# Side-chain replacements in a nanobody against RimM

The target is the PRC barrel domain of ribosome maturation factor RimM from Clostridium botulinum.

Target sequence: EADTHYVVDLVGCMVYDSDNVELGKIFDVISTPSNDVYWIKEPKQLLIPVLKDIVLDINIDNKKIVIKPVRQW

Starting nanobody, numbered sequentially along the chain: QVQLQESGGGLVQAGGSLRLSCAASGSTSSILARGWYRQAPGKQRELLASIVTNGKTMYADSVKDRFTISRDNAKNTVYLQINSLKPEDTAVYYCNSQKVLSGDGDNLYWGQGTQVTVSS

The predicted pose of the binder on its target:
Amino acid sequence: EADTHYVVDLVGCMVYDSDNVELGKIFDVISTPSNDVYWIKEPKQLLIPVLKDIVLDINIDNKKIVIKPVRQW
Amino acid sequence: QVQLQESGGGLVQAGGSLRLSCAASGSTSSILARGWYRQAPGKQRELLASIVTNGKTMYADSVKDRFTISRDNAKNTVYLQINSLKPEDTAVYYCNSQKVLSGDGDNLYWGQGTQVTVSS
Repeated sequence: EADTHYVVDLVGCMVYDSDNVELGKIFDVISTPSNDVYWIKEPKQLLIPVLKDIVLDINIDNKKIVIKPVRQW
Repeated sequence: QVQLQESGGGLVQAGGSLRLSCAASGSTSSILARGWYRQAPGKQRELLASIVTNGKTMYADSVKDRFTISRDNAKNTVYLQINSLKPEDTAVYYCNSQKVLSGDGDNLYWGQGTQVTVSS
């Protein structure tokens, strides 16, 4: 599918929220029965459910991912 | 709701070891990650180790050679083995649990903490 990405391409991408706050690099991707989860370990641990309402943009070429601000999840 | 209770803290001499425990009760089936933090007086709480549902672990660089997180799923308990303790490890140690977001408002749960004091 067009929105499917390999874990090897996602690890190391920098994640920002839509207010341009830098959240950290993807350390790993966790599979759960419901959805994948992006795991950021630093600077603060963040577990991001991979849902269309939360993960707004994925740009593998620029190593950049944009998510909804956590307070809005 | 999830309740967390830490135990295993205390006074120990430098170079010693402790095993901290964190028992979870309540609605624990949706917990994605469990972790250990510590907070020394006047400092911010720092993440030490996490374990996620698939068993993968993560450690802060400052402790990865000395601390080990593990779990017993049958007892809903996570452990932190803390070895080669130094006076600078003196802090209140907290466990936490994080659920996957599902429209609930509250997805982080904290224990009340257990004191670890390391004497020289």

Every structure and every effect on binding described here is a computer prediction, not a measurement.

Trial 1. The starting nanobody is the baseline, and with L32F, M58L and G103Y its predicted binding is weaker. In the baseline, Leu32 of CDR1 rests against target Val37 and Leu47, Met58 of CDR2 lies on target Phe27, Trp39 and Lys41, and Gly103 of CDR3 makes no lasting contact. The variant cannot be placed reliably, so the contacts do not show which replacement is responsible.

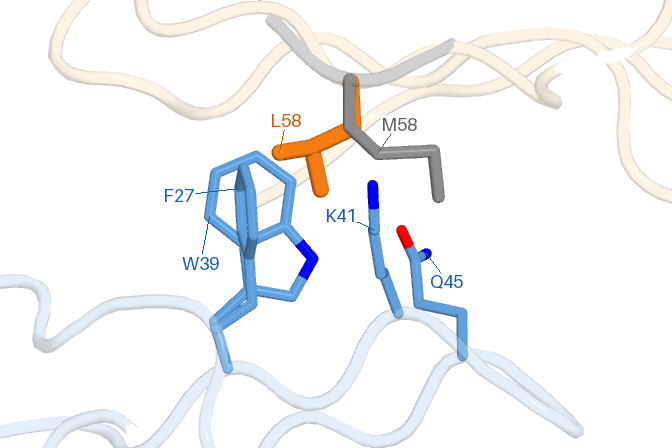
M58L overlaid on the baseline pose near target Phe27, Trp39, Lys41 and Gln45, with the old side chain gray, the new one orange and target residues blue. Throughout, dashed lines are the polar contacts of just the one model drawn; the discussion ignores those that don't recur across predictions.

Trial 2. The pair L32F and N54T reduces predicted binding. Binder Leu32 sits on an aliphatic patch of the target, while Asn54 in CDR2 only grazes target Ile30. Phenylalanine keeps position 32 hydrophobic but changes its size and shape. With no dependable model of the complex, its effect cannot be separated from that of the threonine.

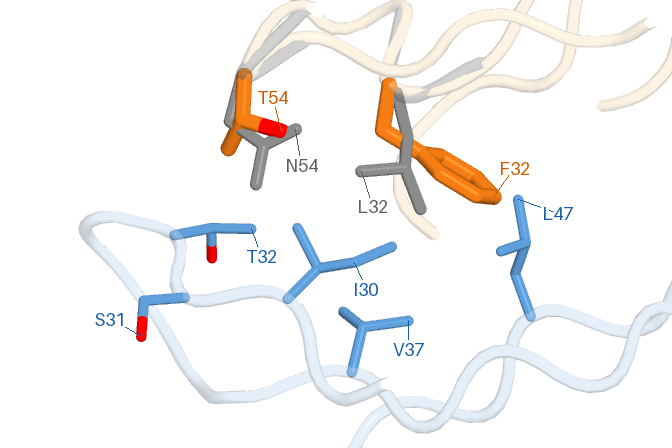
L32F and N54T overlaid on the baseline pose near target Ile30, Thr32, Val37 and Leu47.

Trial 3. S50P, Q98M and L101F together give lower predicted affinity. Ser50 in CDR2 hydrogen-bonds to target Gln45, and in CDR3, Gln98 lies against target Leu47 and Leu101 against target Trp73. Proline removes the serine hydroxyl and constrains the backbone, which may be costly. However, three contact positions change at once, and the new binding mode is uncertain.

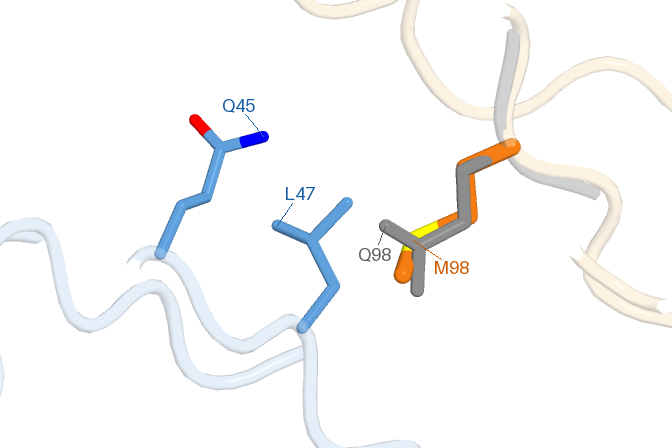
Q98M overlaid on the baseline pose beside target Gln45 and Leu47.

Trial 4. With S50R and K56R, the design is inferior by the score. Both are polar contact positions in CDR2: Ser50 bonds to target Gln45, and Lys56 forms a salt bridge with target Asp28. Arginine preserves the charge at 56 but is far larger than serine at 50. Crowding is a possible cause, though there is no trustworthy pose to confirm it.

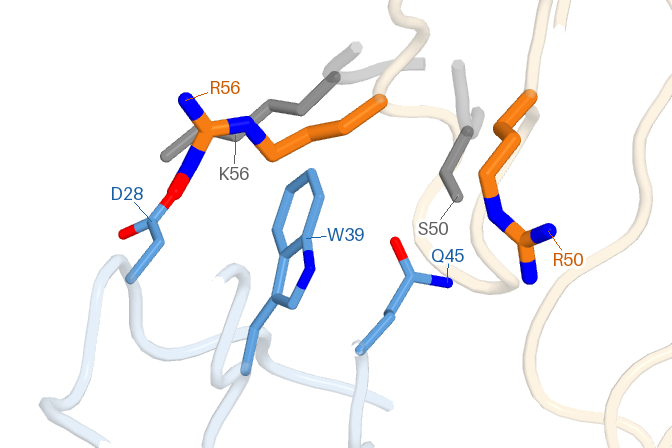
K56R and S50R with target Asp28, Trp39 and Gln45.

Trial 5. K56R combined with L101T is predicted to diminish binding, and again no clear pose emerges. Threonine offers less hydrophobic surface than the leucine that meets target Trp73. Arginine could in principle still pair with target Asp28, but its broad guanidinium group has different geometric needs from lysine's amine. Either change could matter.

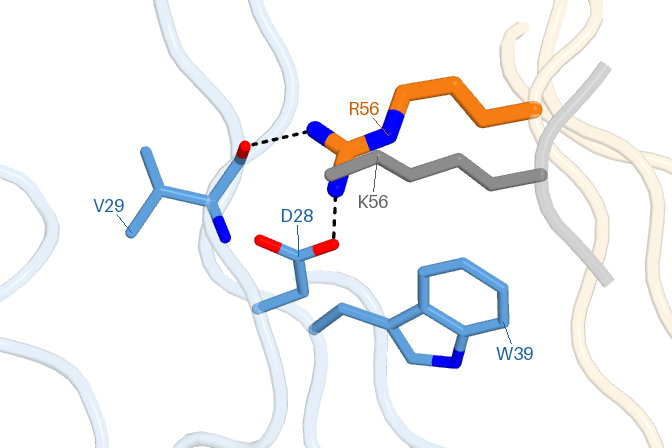
K56R with target Asp28, Val29 and Trp39.

Trial 6. For L32G, K56Y and Q98N, predicted binding is weaker. Glycine removes the side chain that covers target Val37 and Leu47, tyrosine cannot form a salt bridge with target Asp28, and asparagine has less reach toward target Leu47 than glutamine. These losses are inferred from chemistry, since the variant's position on the target is unresolved.

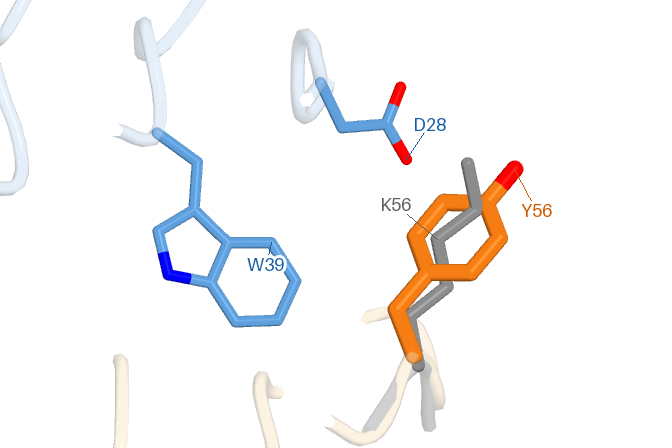
K56Y overlaid on the baseline pose near target Asp28 and Trp39.

Trial 7. L32F and T53V leave predicted affinity lower, with no reliable pose. Thr53 in CDR2 has no persistent contact with the target, so the only established contact affected is that of binder Leu32 with target Val37 and Leu47. This casts suspicion on Phe32 in the starting sequence, although it has not been tested alone.

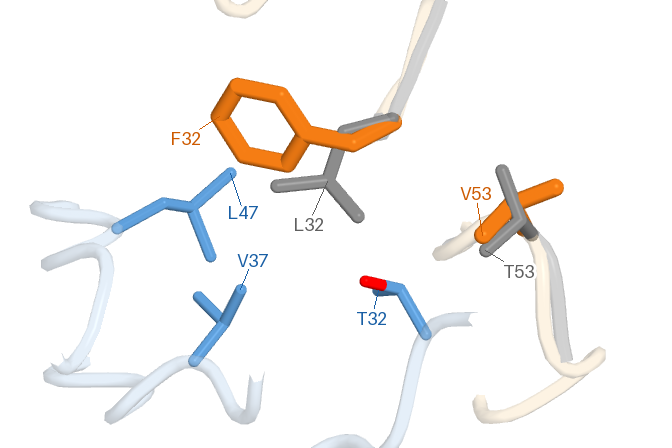
L32F and T53V overlaid on the baseline pose near target Thr32, Val37 and Leu47.

Trial 8. With A33F, M58L and G103Y, predicted binding is much stronger, and all three enter the baseline. Ala33 in CDR1 only brushes target Leu47, whereas Phe33 lies against target Trp39 and Gln45. Leu58 keeps only target Phe27 of methionine's partners, and Tyr103 reaches target Arg71.

The nanobody also shifts. Its Ser50 and framework Leu47 lose touch with target Gln45, but Gln98 now hydrogen-bonds to both the side chain and backbone of that residue. Binder Leu101 gains a backbone-to-backbone hydrogen bond with target Leu47, securing CDR3 to a strand. Trial 1 shares M58L and G103Y, so the difference lies in having Leu32 with Phe33 instead of Phe32 with Ala33.

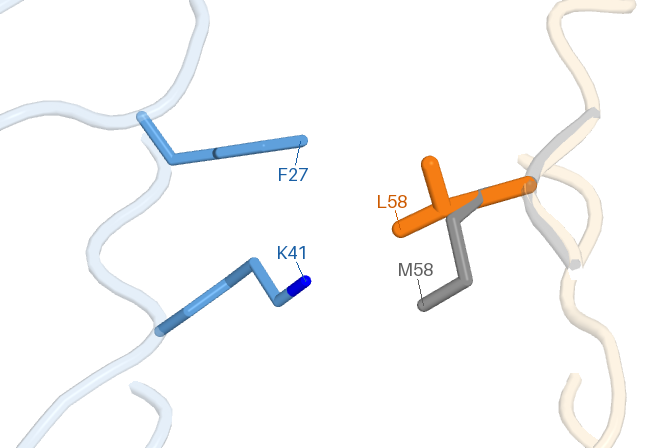
M58L near target Phe27 and Lys41, with the old binder overlaid on the new pose.

Trial 9. L32F and S102T sharply reduce predicted binding. Phe32 actually covers more of the target, adding Ile30 and Thr32 to Val37 and Leu47, and binder Val100 also settles on the latter two. In CDR3, Thr102 keeps serine's faint contact with target Trp73 but not with Val70. Binder Leu101 loses its backbone bond to target Leu47. Adjacent rings at 32 and 33 may displace CDR3, in which case the extra packing comes at the cost of the strand pairing.

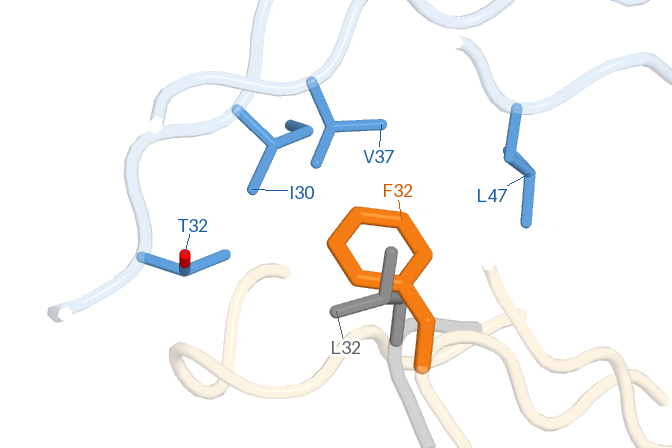
L32F with target Ile30, Thr32, Val37 and Leu47.

Trial 10. Predicted binding is improved by T53V with S102T, and both join the baseline. Like the threonine before it, Val53 skims target Ile30, and it now also brushes target Ser31. Thr102 retains serine's light contact with target Val70 and Trp73. Such small differences do not explain the gain. They leave S102T looking tolerable, however, which points toward Phe32 as the difficulty in trial 9.

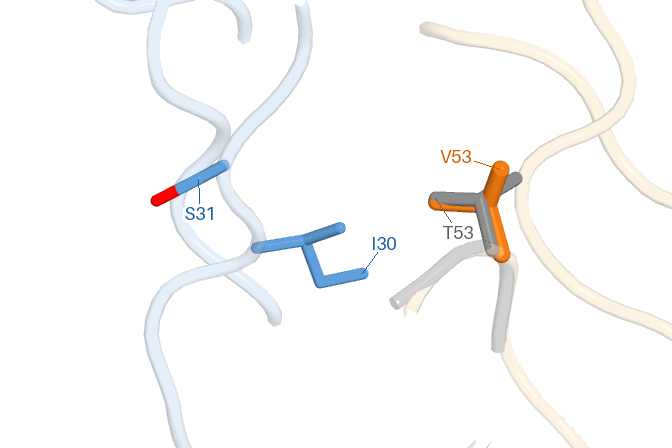
T53V beside target Ile30 and Ser31.

Trial 11. L32W plus K56Y gives far lower predicted affinity, and the complex cannot be modelled with confidence. Tryptophan puts a very large ring next to binder Phe33, where leucine has been covering target Val37 and Leu47. Tyrosine removes the charge that pairs with target Asp28. Both crowding and the lost salt bridge are plausible causes.

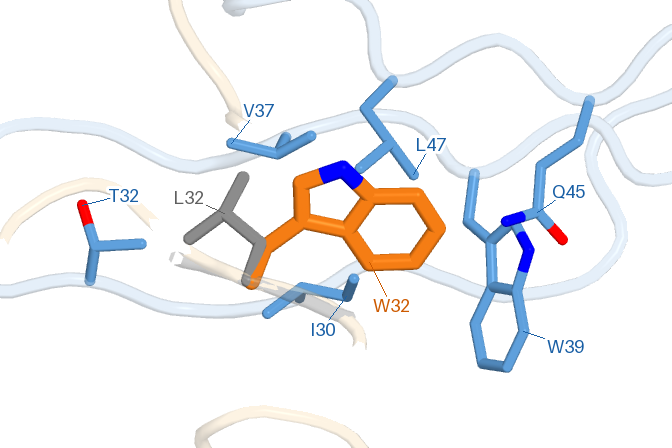
L32W overlaid on the baseline pose near target Ile30, Val37, Trp39 and Leu47.

Trial 12. The combination L32F, F33A and N107D is far inferior by the score. It moves the CDR1 ring from 33 to 32, giving up the side chain that meets target Trp39 and Gln45. It also adds a negative charge in CDR3, where Asn107 has no regular target contact. No convincing pose is found, so the cause remains open.

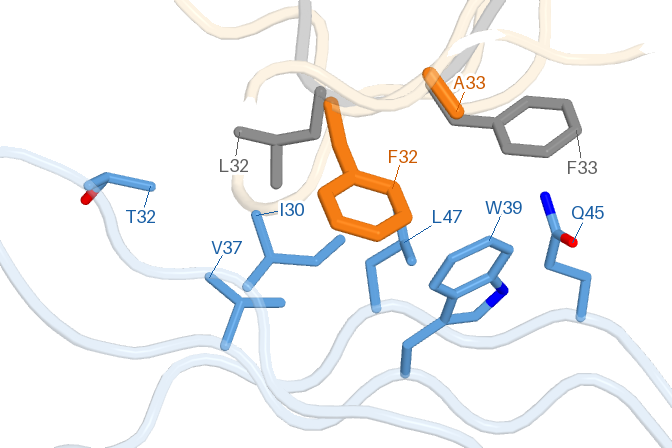
L32F and F33A overlaid on the baseline pose near target Val37, Trp39, Gln45 and Leu47.

Trial 13. With F33A and G105E, predicted binding is much weaker. Ala33 gives up the ring's packing on target Trp39 and Gln45 and only grazes target Leu47. Position 105 in CDR3 stays clear of the target as either residue.

CDR2 gains contacts: Ser50 bonds to target Gln45, Lys56 presses against target Asp28, and Leu58 reaches target Lys41. CDR3, however, loses the bonds from Gln98 and Leu101 to the target backbone, along with a salt bridge from Asp106 to target Lys44. This roughly reverses the exchange seen in trial 8 and suggests that Phe33 helps position CDR3, though Glu105 may also contribute.

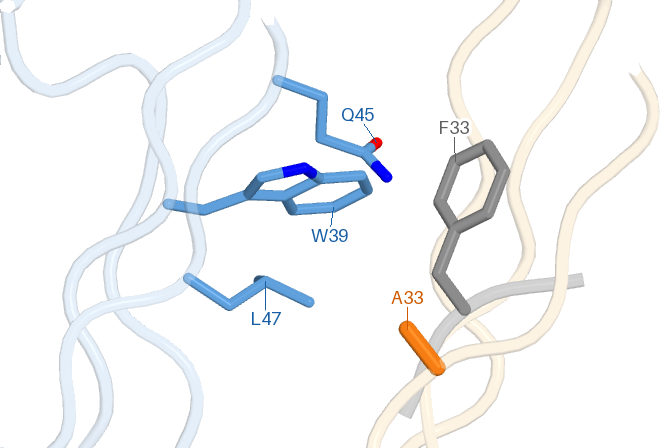
F33A with target Trp39, Gln45 and Leu47.

Trial 14. L32F, F33A and L108N are predicted to boost binding, and this variant becomes the baseline. Phe32 extends leucine's coverage of target Val37 and Leu47 to Ile30 and Thr32, while Ala33 only lightly meets target Gln45 and Leu47. In CDR2, Ser50 bonds to target Gln45, Leu58 packs against target Lys41, and the backbone of Tyr59 hydrogen-bonds to that lysine. This time CDR3 keeps its bonds to the target backbone.

One ring beside a small residue may let both loops engage, but that cannot be the whole explanation. Trial 12 has the same CDR1 and differs only at 107 and 108. Position 108 makes no stable target contact as leucine or asparagine, so the contacts do not account for the opposite outcomes. An indirect effect on CDR3 shape or charge is possible.

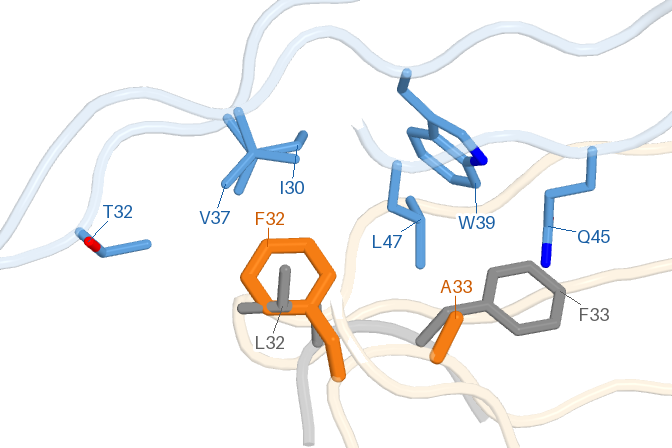
L32F and F33A with target Ile30, Thr32, Val37, Trp39, Gln45 and Leu47.

Trial 15. After L58R and L101Y, predicted affinity is far lower and the pose is uncertain. Binder Leu58 lies on target Phe27, Trp39 and Lys41, where arginine would bring like charges together. Binder Leu101 packs against target Val70 and Trp73 while its backbone bonds to target Leu47. A rigid tyrosine ring might disturb that arrangement, but neither explanation is tested separately.

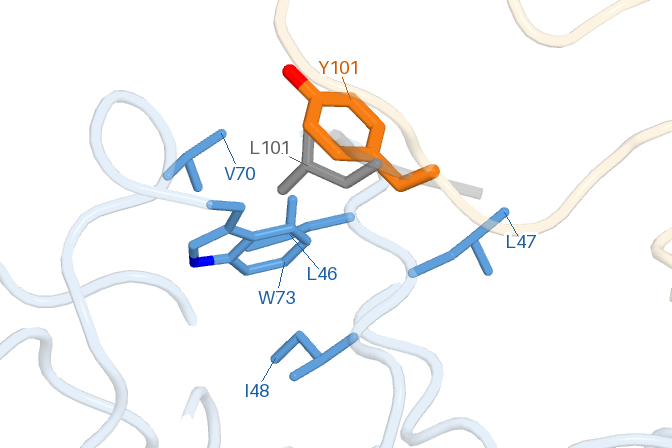
L101Y with target Leu46, Leu47, Ile48, Val70 and Trp73.

Trial 16. V52F, N54W and T102V greatly reduce predicted binding. Val52 in CDR2 nestles against target Ile30 and Trp39, while binder Asn54 and Thr102 make only glancing contacts, the first with target Ile30 and the second with target Val70 and Trp73. Two large rings may overfill the space around that isoleucine. The lack of a credible pose leaves this a conjecture.

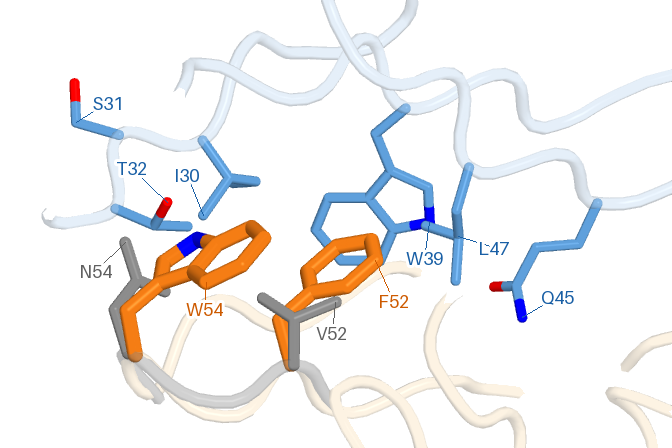
V52F and N54W overlaid on the baseline pose near target Ile30, Ser31, Thr32 and Trp39.

Trial 17. With T57M, L58W and Q98I, the design is markedly inferior by the score and has no well-defined pose. Binder Thr57 skims target Phe27 and Trp39, and Leu58 already rests on them, so larger residues may not fit. Isoleucine at 98 also lacks the amide with which glutamine can hydrogen-bond to target Gln45. Hydrophobic surface is probably a poor substitute for those directional bonds.

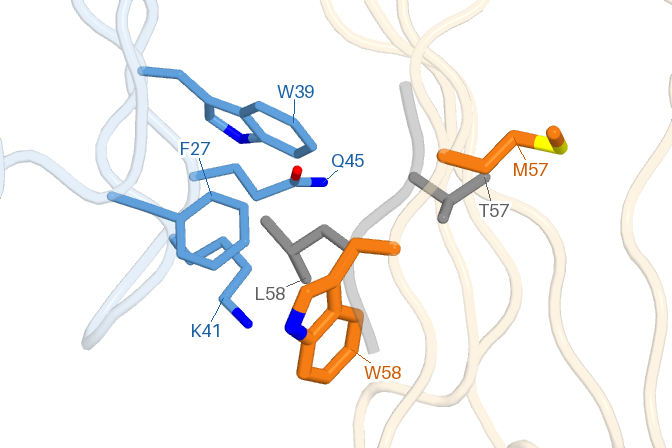
L58W and T57M with target Phe27, Trp39, Lys41 and Gln45.

Trial 18. F32L, T57I and L58D make predicted binding much weaker. Leu32 keeps target Val37 and Leu47 but gives up Ile30 and Thr32, and Ile57 loses threonine's faint contacts. Asp58 still lies against target Phe27 and Trp39 and forms a salt bridge with target Lys41, while binder Lys56 packs onto target Asp28.

Target Lys41, however, loses its bond to the binder's Tyr59 backbone and its salt bridge with framework Asp61. The new ion pair thus appears to displace existing interactions while putting a charge against aromatic rings. The reduced CDR1 packing may matter as well.

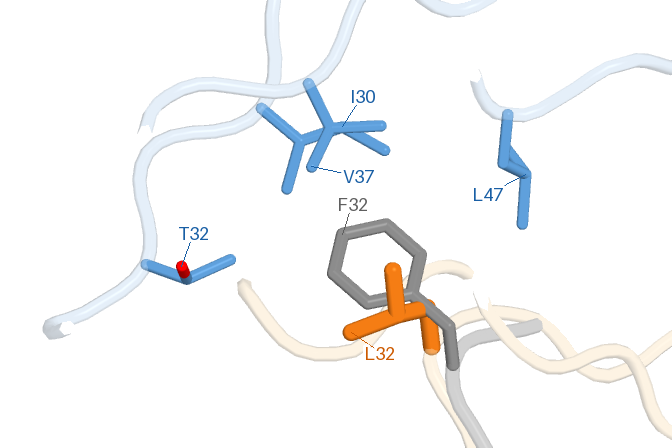
F32L with target Ile30, Thr32, Val37 and Leu47.

The best design overall is the baseline from trial 14. It carries L32F, T53V, M58L, S102T, G103Y and L108N, with position 33 back to alanine. Its predicted binding is far stronger than the starting nanobody's, and its interface is modelled with confidence.

Final sequence: QVQLQESGGGLVQAGGSLRLSCAASGSTSSIFARGWYRQAPGKQRELLASIVVNGKTLYADSVKDRFTISRDNAKNTVYLQINSLKPEDTAVYYCNSQKVLTYDGDNNYWGQGTQVTVSS

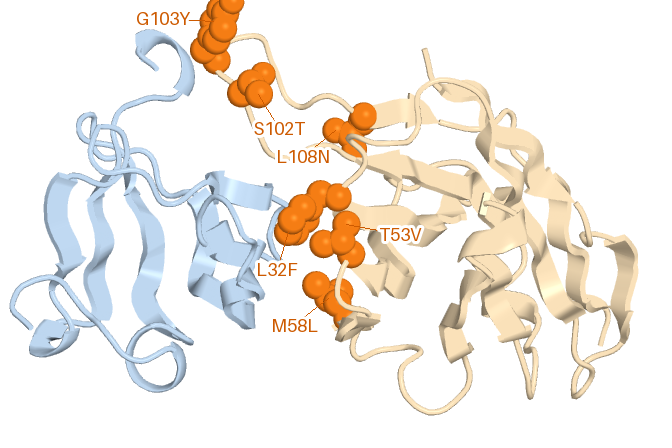
The whole final complex, with the target pale blue, the binder pale orange and side chains that differ from the start as orange spheres.

The predictions favor a binder that covers the hydrophobic face of the target's strands. Binder Phe32 spans target Ile30, Thr32, Val37 and Leu47, compact Val52 meets target Ile30 and Trp39, and uncharged Leu58 lies on target Phe27, Trp39 and Lys41. One aromatic ring at 32 or 33 can be favorable, though Phe32 depends strongly on the surrounding sequence.

They also favor polar partners around that face: small Ser50 and the amide of Gln98 for target Gln45, positive Lys56 for target Asp28, and Asp61 and the Tyr59 backbone for target Lys41. In CDR3, Val100 packs against target Pro49, aliphatic Leu101 against target Val70 and Trp73, and aromatic Tyr103 against target Trp73. The backbone bond from binder Leu101 to target Leu47 appears especially worth preserving, since both modelled losses of it accompany much weaker predicted binding.

The predictions disfavor rings at both 32 and 33, large side chains at 50 and 52, charge or great bulk at 58, replacement of Lys56, Gln98 or Leu101, and added acidic residues at 105 or 107. Because every trial changes several positions, these preferences are inferences from combinations, and the sound way to judge any new contact is to check which existing ones it displaces.